The target is an archaeal 4Fe-4S Mo/W bis-MGD-type domain-containing protein, or possibly one domain of it: MKREKREITCIICPIGCRARVTMENGEITEIDNIECQRGEEHTRKEIEAPMRDFFTTVRVRGAGIPVLPARATQPIPKGRLMECALELAKIVLDTPIKAGDAIIKNILDLGVDIIATRSLDHIGGELKANNQK

The starting binder is a nanobody, numbered sequentially rather than by an antibody scheme: EVQLVESGGGLVQPGGSLTLSCAASGFNLGGSVNAWYRQAPGKKRELVAGVTPDGKPLYMDSVKGRFTISRDNAKNSVYLQMNSLRAEDTAVYYCAAFEPGGYYGYLDYWGQGTLVTVSS

Computed backbone of the complex, before any changes:
């Protein structure tokens, strides 16, 4: 039987509880010093596999606004979020863009796509004639 | 002609500090991502720190709290302040800029590198 203890600061609310986690054979068996169920759930996830939803904006050309909202199709490892943000900061998209369009496929080889969450039409210019796709 | 020229590398003792500079000519840094990469002998080139077009700095965990990236748009230059240097920071440091180009793409520009050696 392998038993170990860890301490995790809960960030769910301003209290900032310092959870004490007991693990046996690599599994969580007890979480102490946490006052709510959401704090307990947060602590379990932080120990097991810290993953984060990823939402960002990407610059665009040819729309009425300079940026487009985008998201990852699946949660991304916490330690890779900054790299993903920098990758998306490198590009500028051309309109038109449809919600759901892949902006980057398999970002950083994580098995995750970055997709547009909103459509933006092209405004002005000669590009309105390209209906063949 | 686009050029990125790094300077400020050298030999420094553990715990010391250096400031790397990267001066750009032939294009404007302010519209692009600018970043510092490093490559130790026998290792892959790795990201160290970057700055977005709107000025937001990003750091890899290995340097967070010790290194500071900044950009001076008036001087068309990007800097890396390196404090509390360790032996594992020994590498050739490269300045890079990523100019948006075409659909879903960018053009990358790289300097020739400046050597930083952290040794007693």
């Amino acid at each position: 039987m392998k038993r170990e203890k860890r301490e995790i600061t809960c960030i769910i609310c301003p209290i900032g509880c310092r959870a004490r986690v007991t693990m046996e054979n690599g599994e969580i068996t007890e979480i102490d010093n946490i006052e709510c169920q959401r704090g307990e759930e947060h602590t379990r996830k932080e120990i097991e596999a810290p993953m984060r939803d990823f939402f960002t904006t990407v610059r665009v050309r040819g729309a009425g606004i300079p940026v487009l909202p985008a998201r990852a199709t699946q949660p991304i490892p916490k330690g890779r979020l900054m790299e993903c943000a920098l990758e998306l900061a490198k590009i500028v998209l051309d309109t038109p863009i449809k919600a759901g369009d892949a902006i980057i496929k398999n970002i950083l080889d994580l098995g995750v796509d970055i997709i547009a969450t909103r459509s933006l039409d092209h405004i002005g210019g000669e590009l309105k004639a390209n209906n063949q796709k | 002609e686009v050029q990125l020229v790094e300077s400020g590398g050298g030999l420094v003792q553990p715990g010391g500090s250096l400031t790397l500079s990267c001066a750009a000519s032939g294009f404007n840094l302010g519209g692009s991502v600018n970043a510092w990469y490093r490559q130790a002998p026998g290792k892959k080139r790795e990201l160290v720190a970057g700055v977005t077009p709107d000025g937001k700095p990003l750091y890899m965990d290995s340097v967070k709290g010790r290194f500071t990236i900044s950009r001076d748009n008036a001087k068309n230059s990007v800097y890396l302040q390196m404090n509390s240097l360790r032996a594992e920071d020994t590498a050739v440091y490269y300045c890079a800029a990523f100019e948006p180009g075409g659909y879903y793409g960018y053009l990358d520009y790289w300097g020739q590198g400046t050597l930083v050696t952290v040794s007693s």

The site centres on a target helix carrying M82, E83, L86, A89 and K90. The binder's V33, L47, L58 and M60 lie against it, while its P53, in CDR2, meets target R59 on a strand. CDR3 reaches from target K90 along the loop that follows. All structures and binding effects here come from computed models, not measurements.

The first variant is V33I, at a CDR1 valine that rests against target L86, A89 and K90. Its predicted binding trails far behind the starting design's, and it has no reliable pose. Isoleucine adds just one carbon, so space against the helix is probably tight.

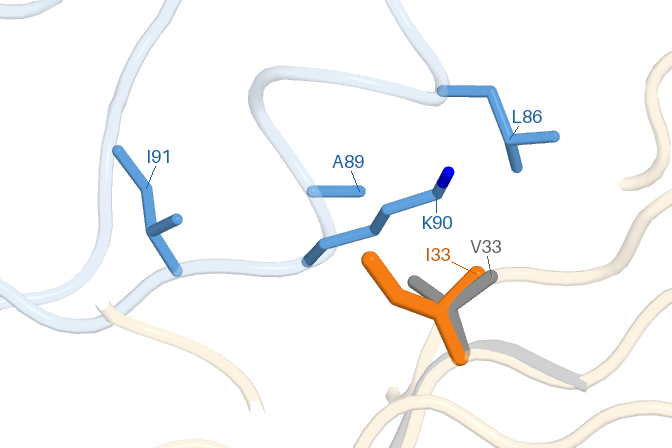
V33I overlaid on the starting pose near target L86, A89 and K90, with the old side chain gray, the new one orange and target residues blue. Here and below, any dashes link polar atoms that lie close in one sampled model; the description keeps to bonds found in a majority of the models.

Next come P53Y, L58F and G102E. Binder P53 contacts target R59, L58 covers target M82 and L86, and G102 grazes target R61, V92 and D94. With these mutations, affinity is expected to fall sharply. No convincing complex emerges. Each mutation adds bulk, so crowding is plausible, though none can be singled out.

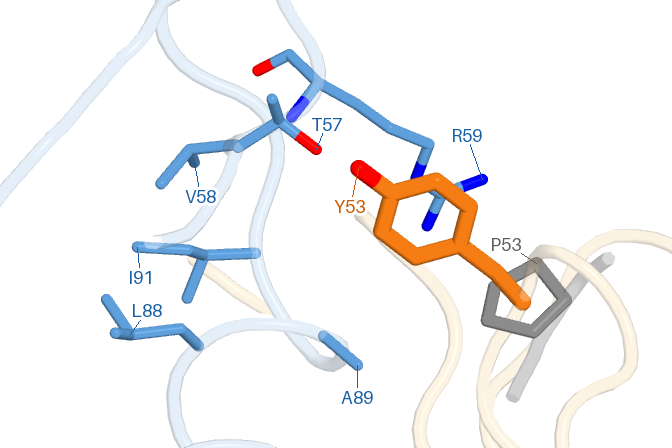
P53Y overlaid on the starting pose near target R59, L88 and A89.

P53E, P100W and G102K replace the prolines against target R59 and V92, along with the glycine near target R61. The variant is predicted to be strongly affinity-lowering, and its placement is uncertain. Glutamate could suit target R59, but a bulky tryptophan, or a lysine near positive R61, might outweigh that.

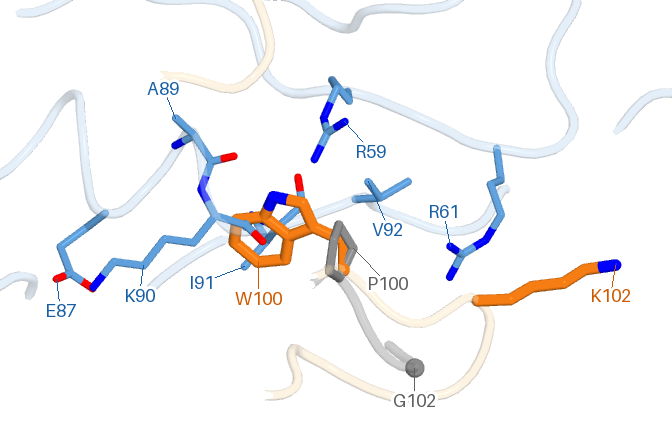
P100W and G102K overlaid on the starting pose near target R61, K90 and V92.

Another variant combines T52S, Y59V, F98L and P100S. Binder T52 and Y59 skim target A89 and M82, while F98 and P100 press on target K90 and V92. The predicted bottom line is poorer binding. There is no dependable pose to inspect, though smaller side chains may leave the site less well covered.

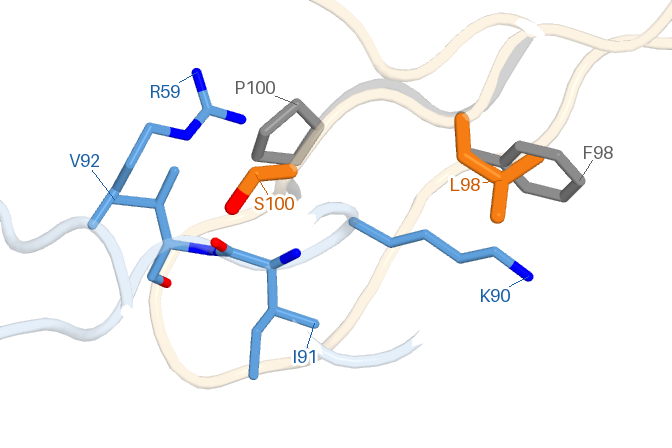
F98L and P100S overlaid on the starting pose near target K90, I91 and V92.

Y104R changes a CDR3 tyrosine lying against target L93 and I103. Computationally, it binds far more favorably than the starting design and becomes the current lead. The arginine still touches target L93 and hydrogen-bonds to the backbone of target A102, while binder Y106 gains a hydrogen bond to target E87. Arginine probably fits because its long stem can rest on nonpolar surface while its tip reaches a backbone carbonyl.

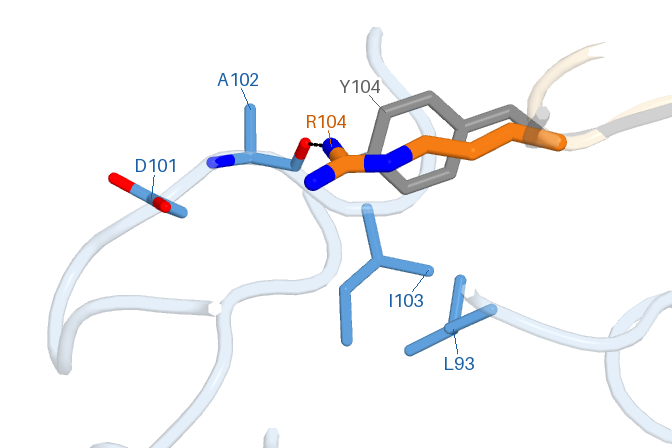
Y104R beside target L93, A102 and I103.

Y103G removes the neighbouring tyrosine, which has no consistent target contact in the current lead. With it in place, predicted binding stays about level, so the lead is unchanged. The glycine brushes target D94, and binder R104 and Y106 settle against target I103 and E87. The ring appears dispensable.

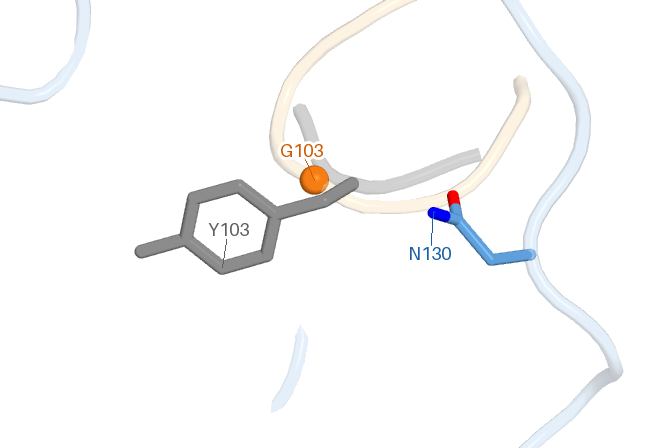
Y103G with target N130.

G31A, V51S, Y59W and Y106L arrive together. The first three positions lightly touch target R59, L86 and M82, while Y106 hydrogen-bonds to target E87 and leans on K90. Modelled binding falls far short of the current lead's, with no trustworthy pose. Losing the ring at 106 may matter, but so may the other changes.

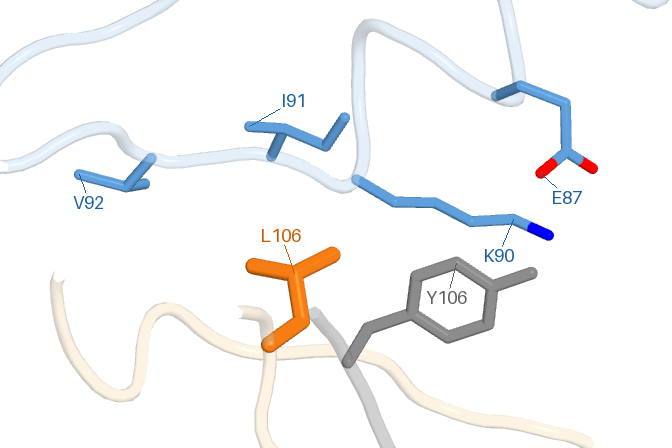
Y106L beside target E87, K90 and I91.

P53I, G101L and Y103G alter the proline against target R59 and two CDR3 residues without stable contacts. Should the binder carry all three, its affinity is predicted to rise, making this the current lead. I53 stays against target R59, L101 grazes target R61, and the G103 backbone hydrogen-bonds to target D94. Binder R104 adds hydrogen bonds to the target backbone at V92 and I103, and P100 gains contact with target K90. In exchange, V33 loses target K90 and Y106 loses its bond to target E87. CDR3 seems to sit better along the target loop, although Y103G alone brought no gain.

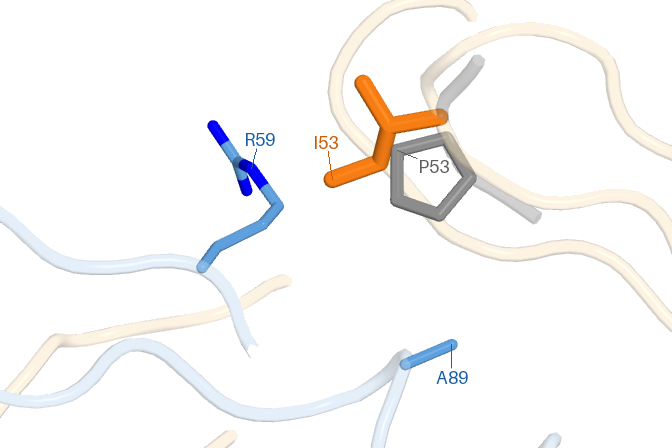
P53I beside target R59 and A89.

V33I returns with G102Y and Y106Q. Binder V33 now rests on target L86 and A89, G102 skims target R61, V92 and D94, and Y106 lies on target K90. The variant is modelled as strongly affinity-lowering and cannot be placed reliably. V33I was damaging alone and could be enough to explain this.

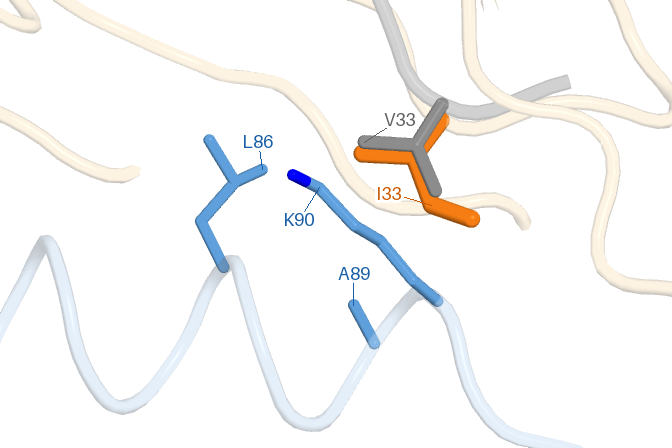
V33I beside target L86, A89 and K90.

Now consider I53M, Y59H, P100L and Y106G. Binder I53 meets target R59, Y59 brushes target M82, and P100 and Y106 share target K90, with the proline also reaching V92. The bottom line is much poorer predicted binding, without a credible pose. Disturbed packing around target K90 is one possible cause.

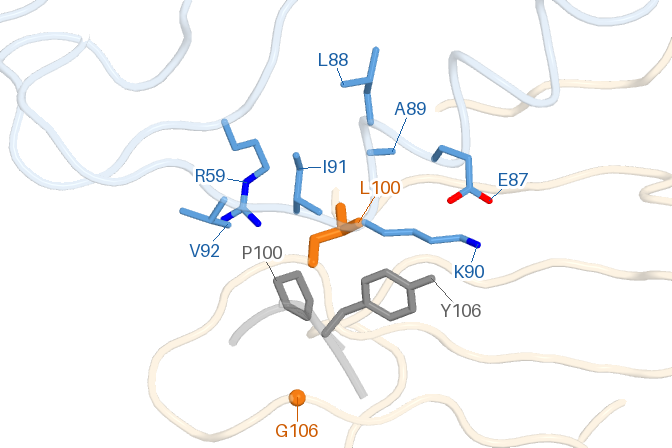
P100L and Y106G overlaid on the current lead's pose near target E87, K90 and V92.

I53F, L58F, P100A and L101V keep all four positions nonpolar. Binder I53 and L101 sit by target R59 and R61, L58 covers target M82, A85 and L86, and P100 spans target K90 and V92. Computationally, the variant binds far less favorably than the current lead. F53 keeps target R59, but F58 misses target A85 and A100 trades target K90 for I91. Binder V33 and R104 also lose contact with target L86 and I103, respectively, suggesting that the new shapes shift the whole fit.

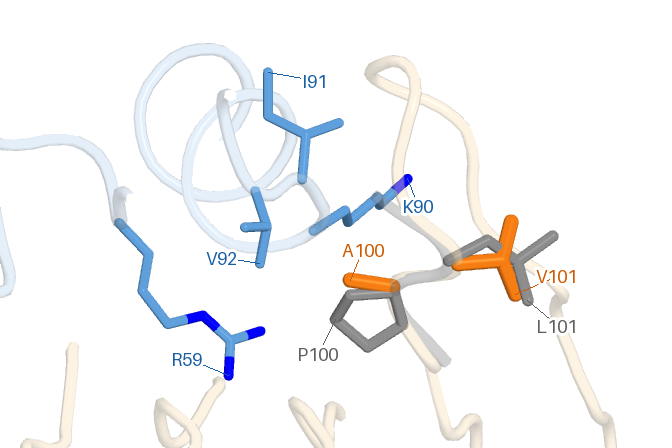
P100A and L101V beside target R59, K90, I91 and V92.

P57E, G105D, L107K and D108E all install charged residues. Of those replaced, only G105 touches the target with any regularity, and just lightly at K90. With these in place, predicted binding rises, and the variant becomes the current lead. D105 still only grazes target K90, and the others make no lasting contact. The backbone hydrogen bond with target V92 moves from binder R104 to G103. The contacts do not clearly explain the gain, which might reflect loop shape or longer-range electrostatics.

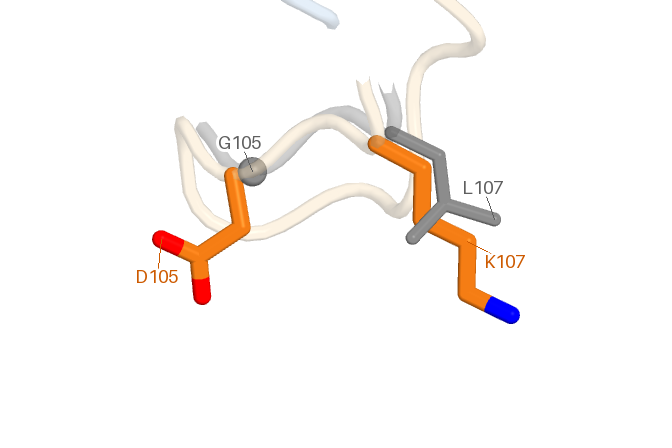
G105D and L107K, with no target residue close enough to draw.

I53E, L58Y, P100F and G103L come next. The first three positions cover target R59, the helix around L86, and K90 with V92, while the G103 backbone hydrogen-bonds to target V92 and D94. Predicted binding lags far behind the current lead's, and the pose is unresolved. Larger residues at 58, 100 and 103 may obstruct a close approach.

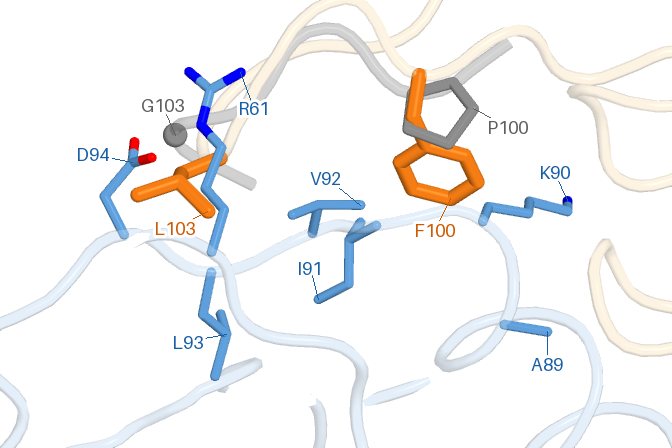
P100F and G103L overlaid on the current lead's pose near target K90, V92 and D94.

G102Y alone replaces the glycine that skims target R61, V92 and D94. Affinity is expected to hold about steady, and the lead stays. The tyrosine lies against target R61, which also gains a hydrogen bond from the binder's L101 backbone. However, G103 loses its bonds to target V92 and D94, and P100 leaves target K90. Gains and losses apparently cancel.

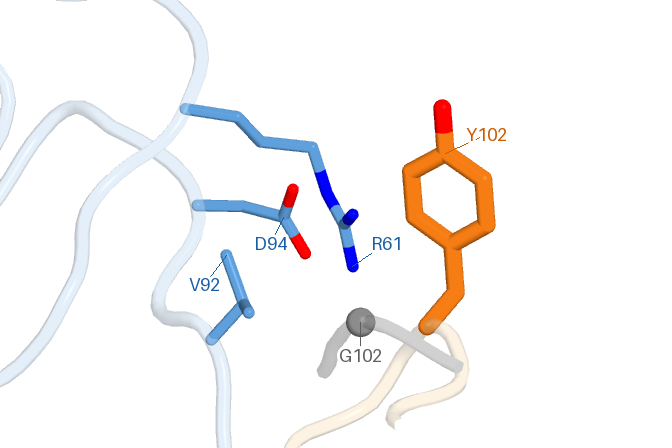
G102Y beside target R61, V92 and D94.

R104F replaces the arginine that rests on target L93 and I103 and hydrogen-bonds to the target backbone at A102 and I103. The mutation is predicted to be affinity-lowering. Phenylalanine contacts target I91, L93 and I103, but its ring cannot make those hydrogen bonds. This supports the idea that arginine's polar tip contributes.

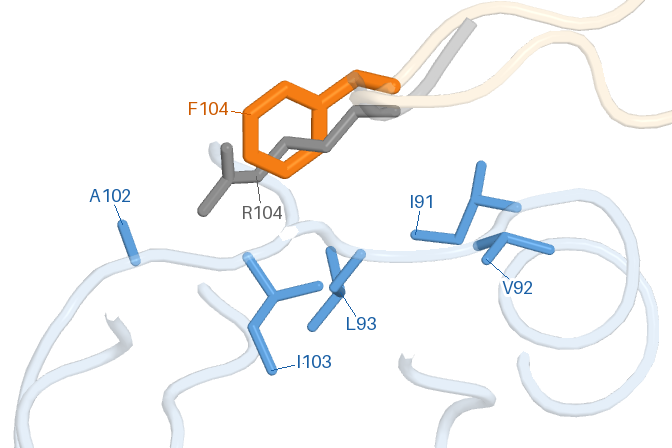
R104F beside target I91, L93, A102 and I103.

G30S, D54E, L101I and R104T change that same arginine, the leucine grazing target R61, and two residues with no regular contact. The modelled bottom line is essentially unaffected binding, so the lead is kept. T104 contacts target I91 without the arginine's hydrogen bonds, while E54 forms a salt bridge with target R59. That bridge may compensate, though no variant tests it alone.

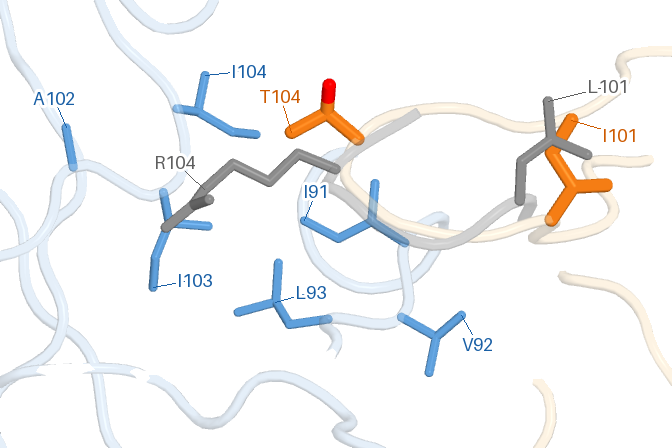
R104T and L101I with target I91, V92, L93 and I103.

Y59I, F98E and G103W affect a light touch on target M82, a ring against target K90, and the glycine bonded to target V92 and D94. Computationally, binding compares very unfavorably with the current lead's, and no firm pose results. Glutamate may be a poor substitute for the ring despite its complementary charge, or tryptophan may distort the loop.

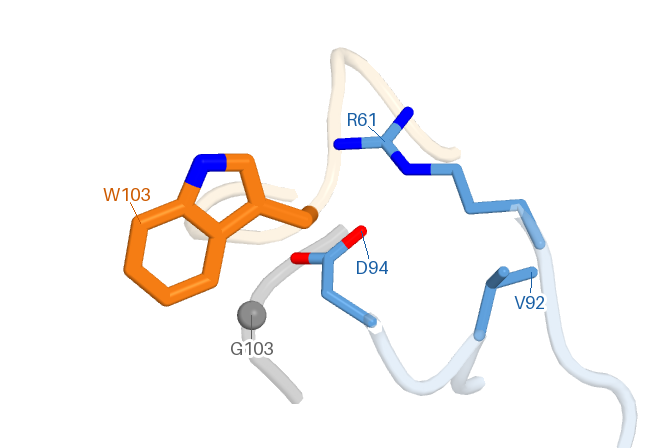
G103W overlaid on the current lead's pose near target R61, V92 and D94.

Y106F removes the hydroxyl from a tyrosine lying on target K90 and I91. With it in place, predicted binding stays about level, and the mutation is not kept. Phenylalanine preserves those contacts, and binder R104 regains its backbone bond with target V92. The hydroxyl seems unnecessary here.

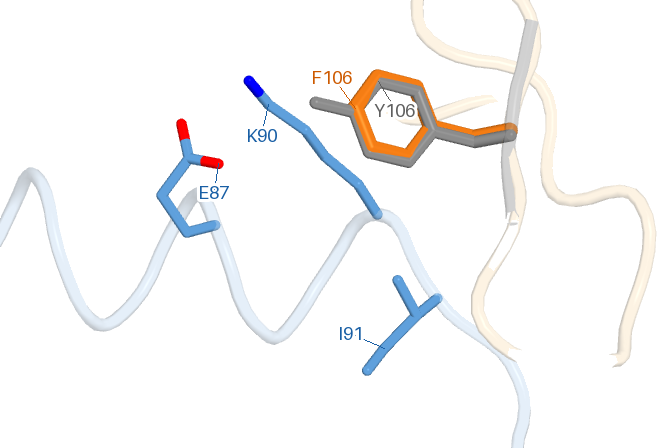
Y106F beside target E87, K90 and I91.

The best design carries P53I, P57E, G101L, Y103G, Y104R, G105D, L107K and D108E, and is predicted to bind far better than the start: EVQLVESGGGLVQPGGSLTLSCAASGFNLGGSVNAWYRQAPGKKRELVAGVTIDGKELYMDSVKGRFTISRDNAKNSVYLQMNSLRAEDTAVYYCAAFEPLGGRDYKEYWGQGTLVTVSS

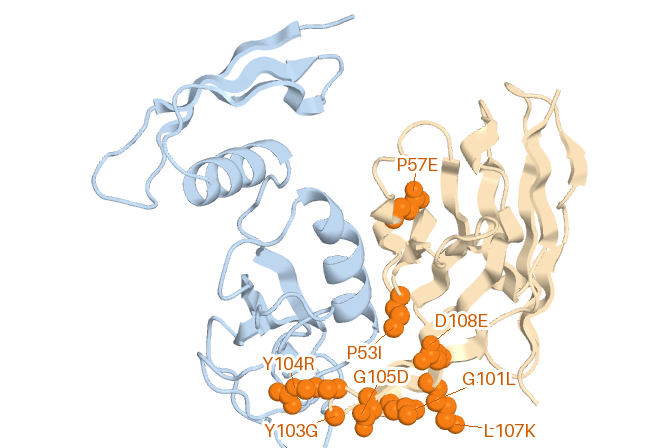
The final complex, with the target pale blue, the binder pale orange and side chains that differ from the start as orange spheres.

Against this target, the predictions favor snug aliphatic packing on the helix, supplied by binder V33, L47, L58 and M60. Around it, I53 meets target R59 and D61 forms a salt bridge with target K78. In CDR3, they favor F98, P100 and a tyrosine or phenylalanine at 106 around target K90, with a glycine at 103 whose backbone can bond to the target loop. The clearest single preference is arginine at 104, which combines packing on target L93 with hydrogen bonds to the target backbone.

The predictions argue against enlarging V33 or putting an aromatic ring at 104. Aromatics at 58 and replacements of F98 or P100 also look risky, though they appear only alongside other mutations. Binder position 102 tolerates a tyrosine, but new contacts seem to help only if they do not cost as much packing and backbone hydrogen bonding as they add.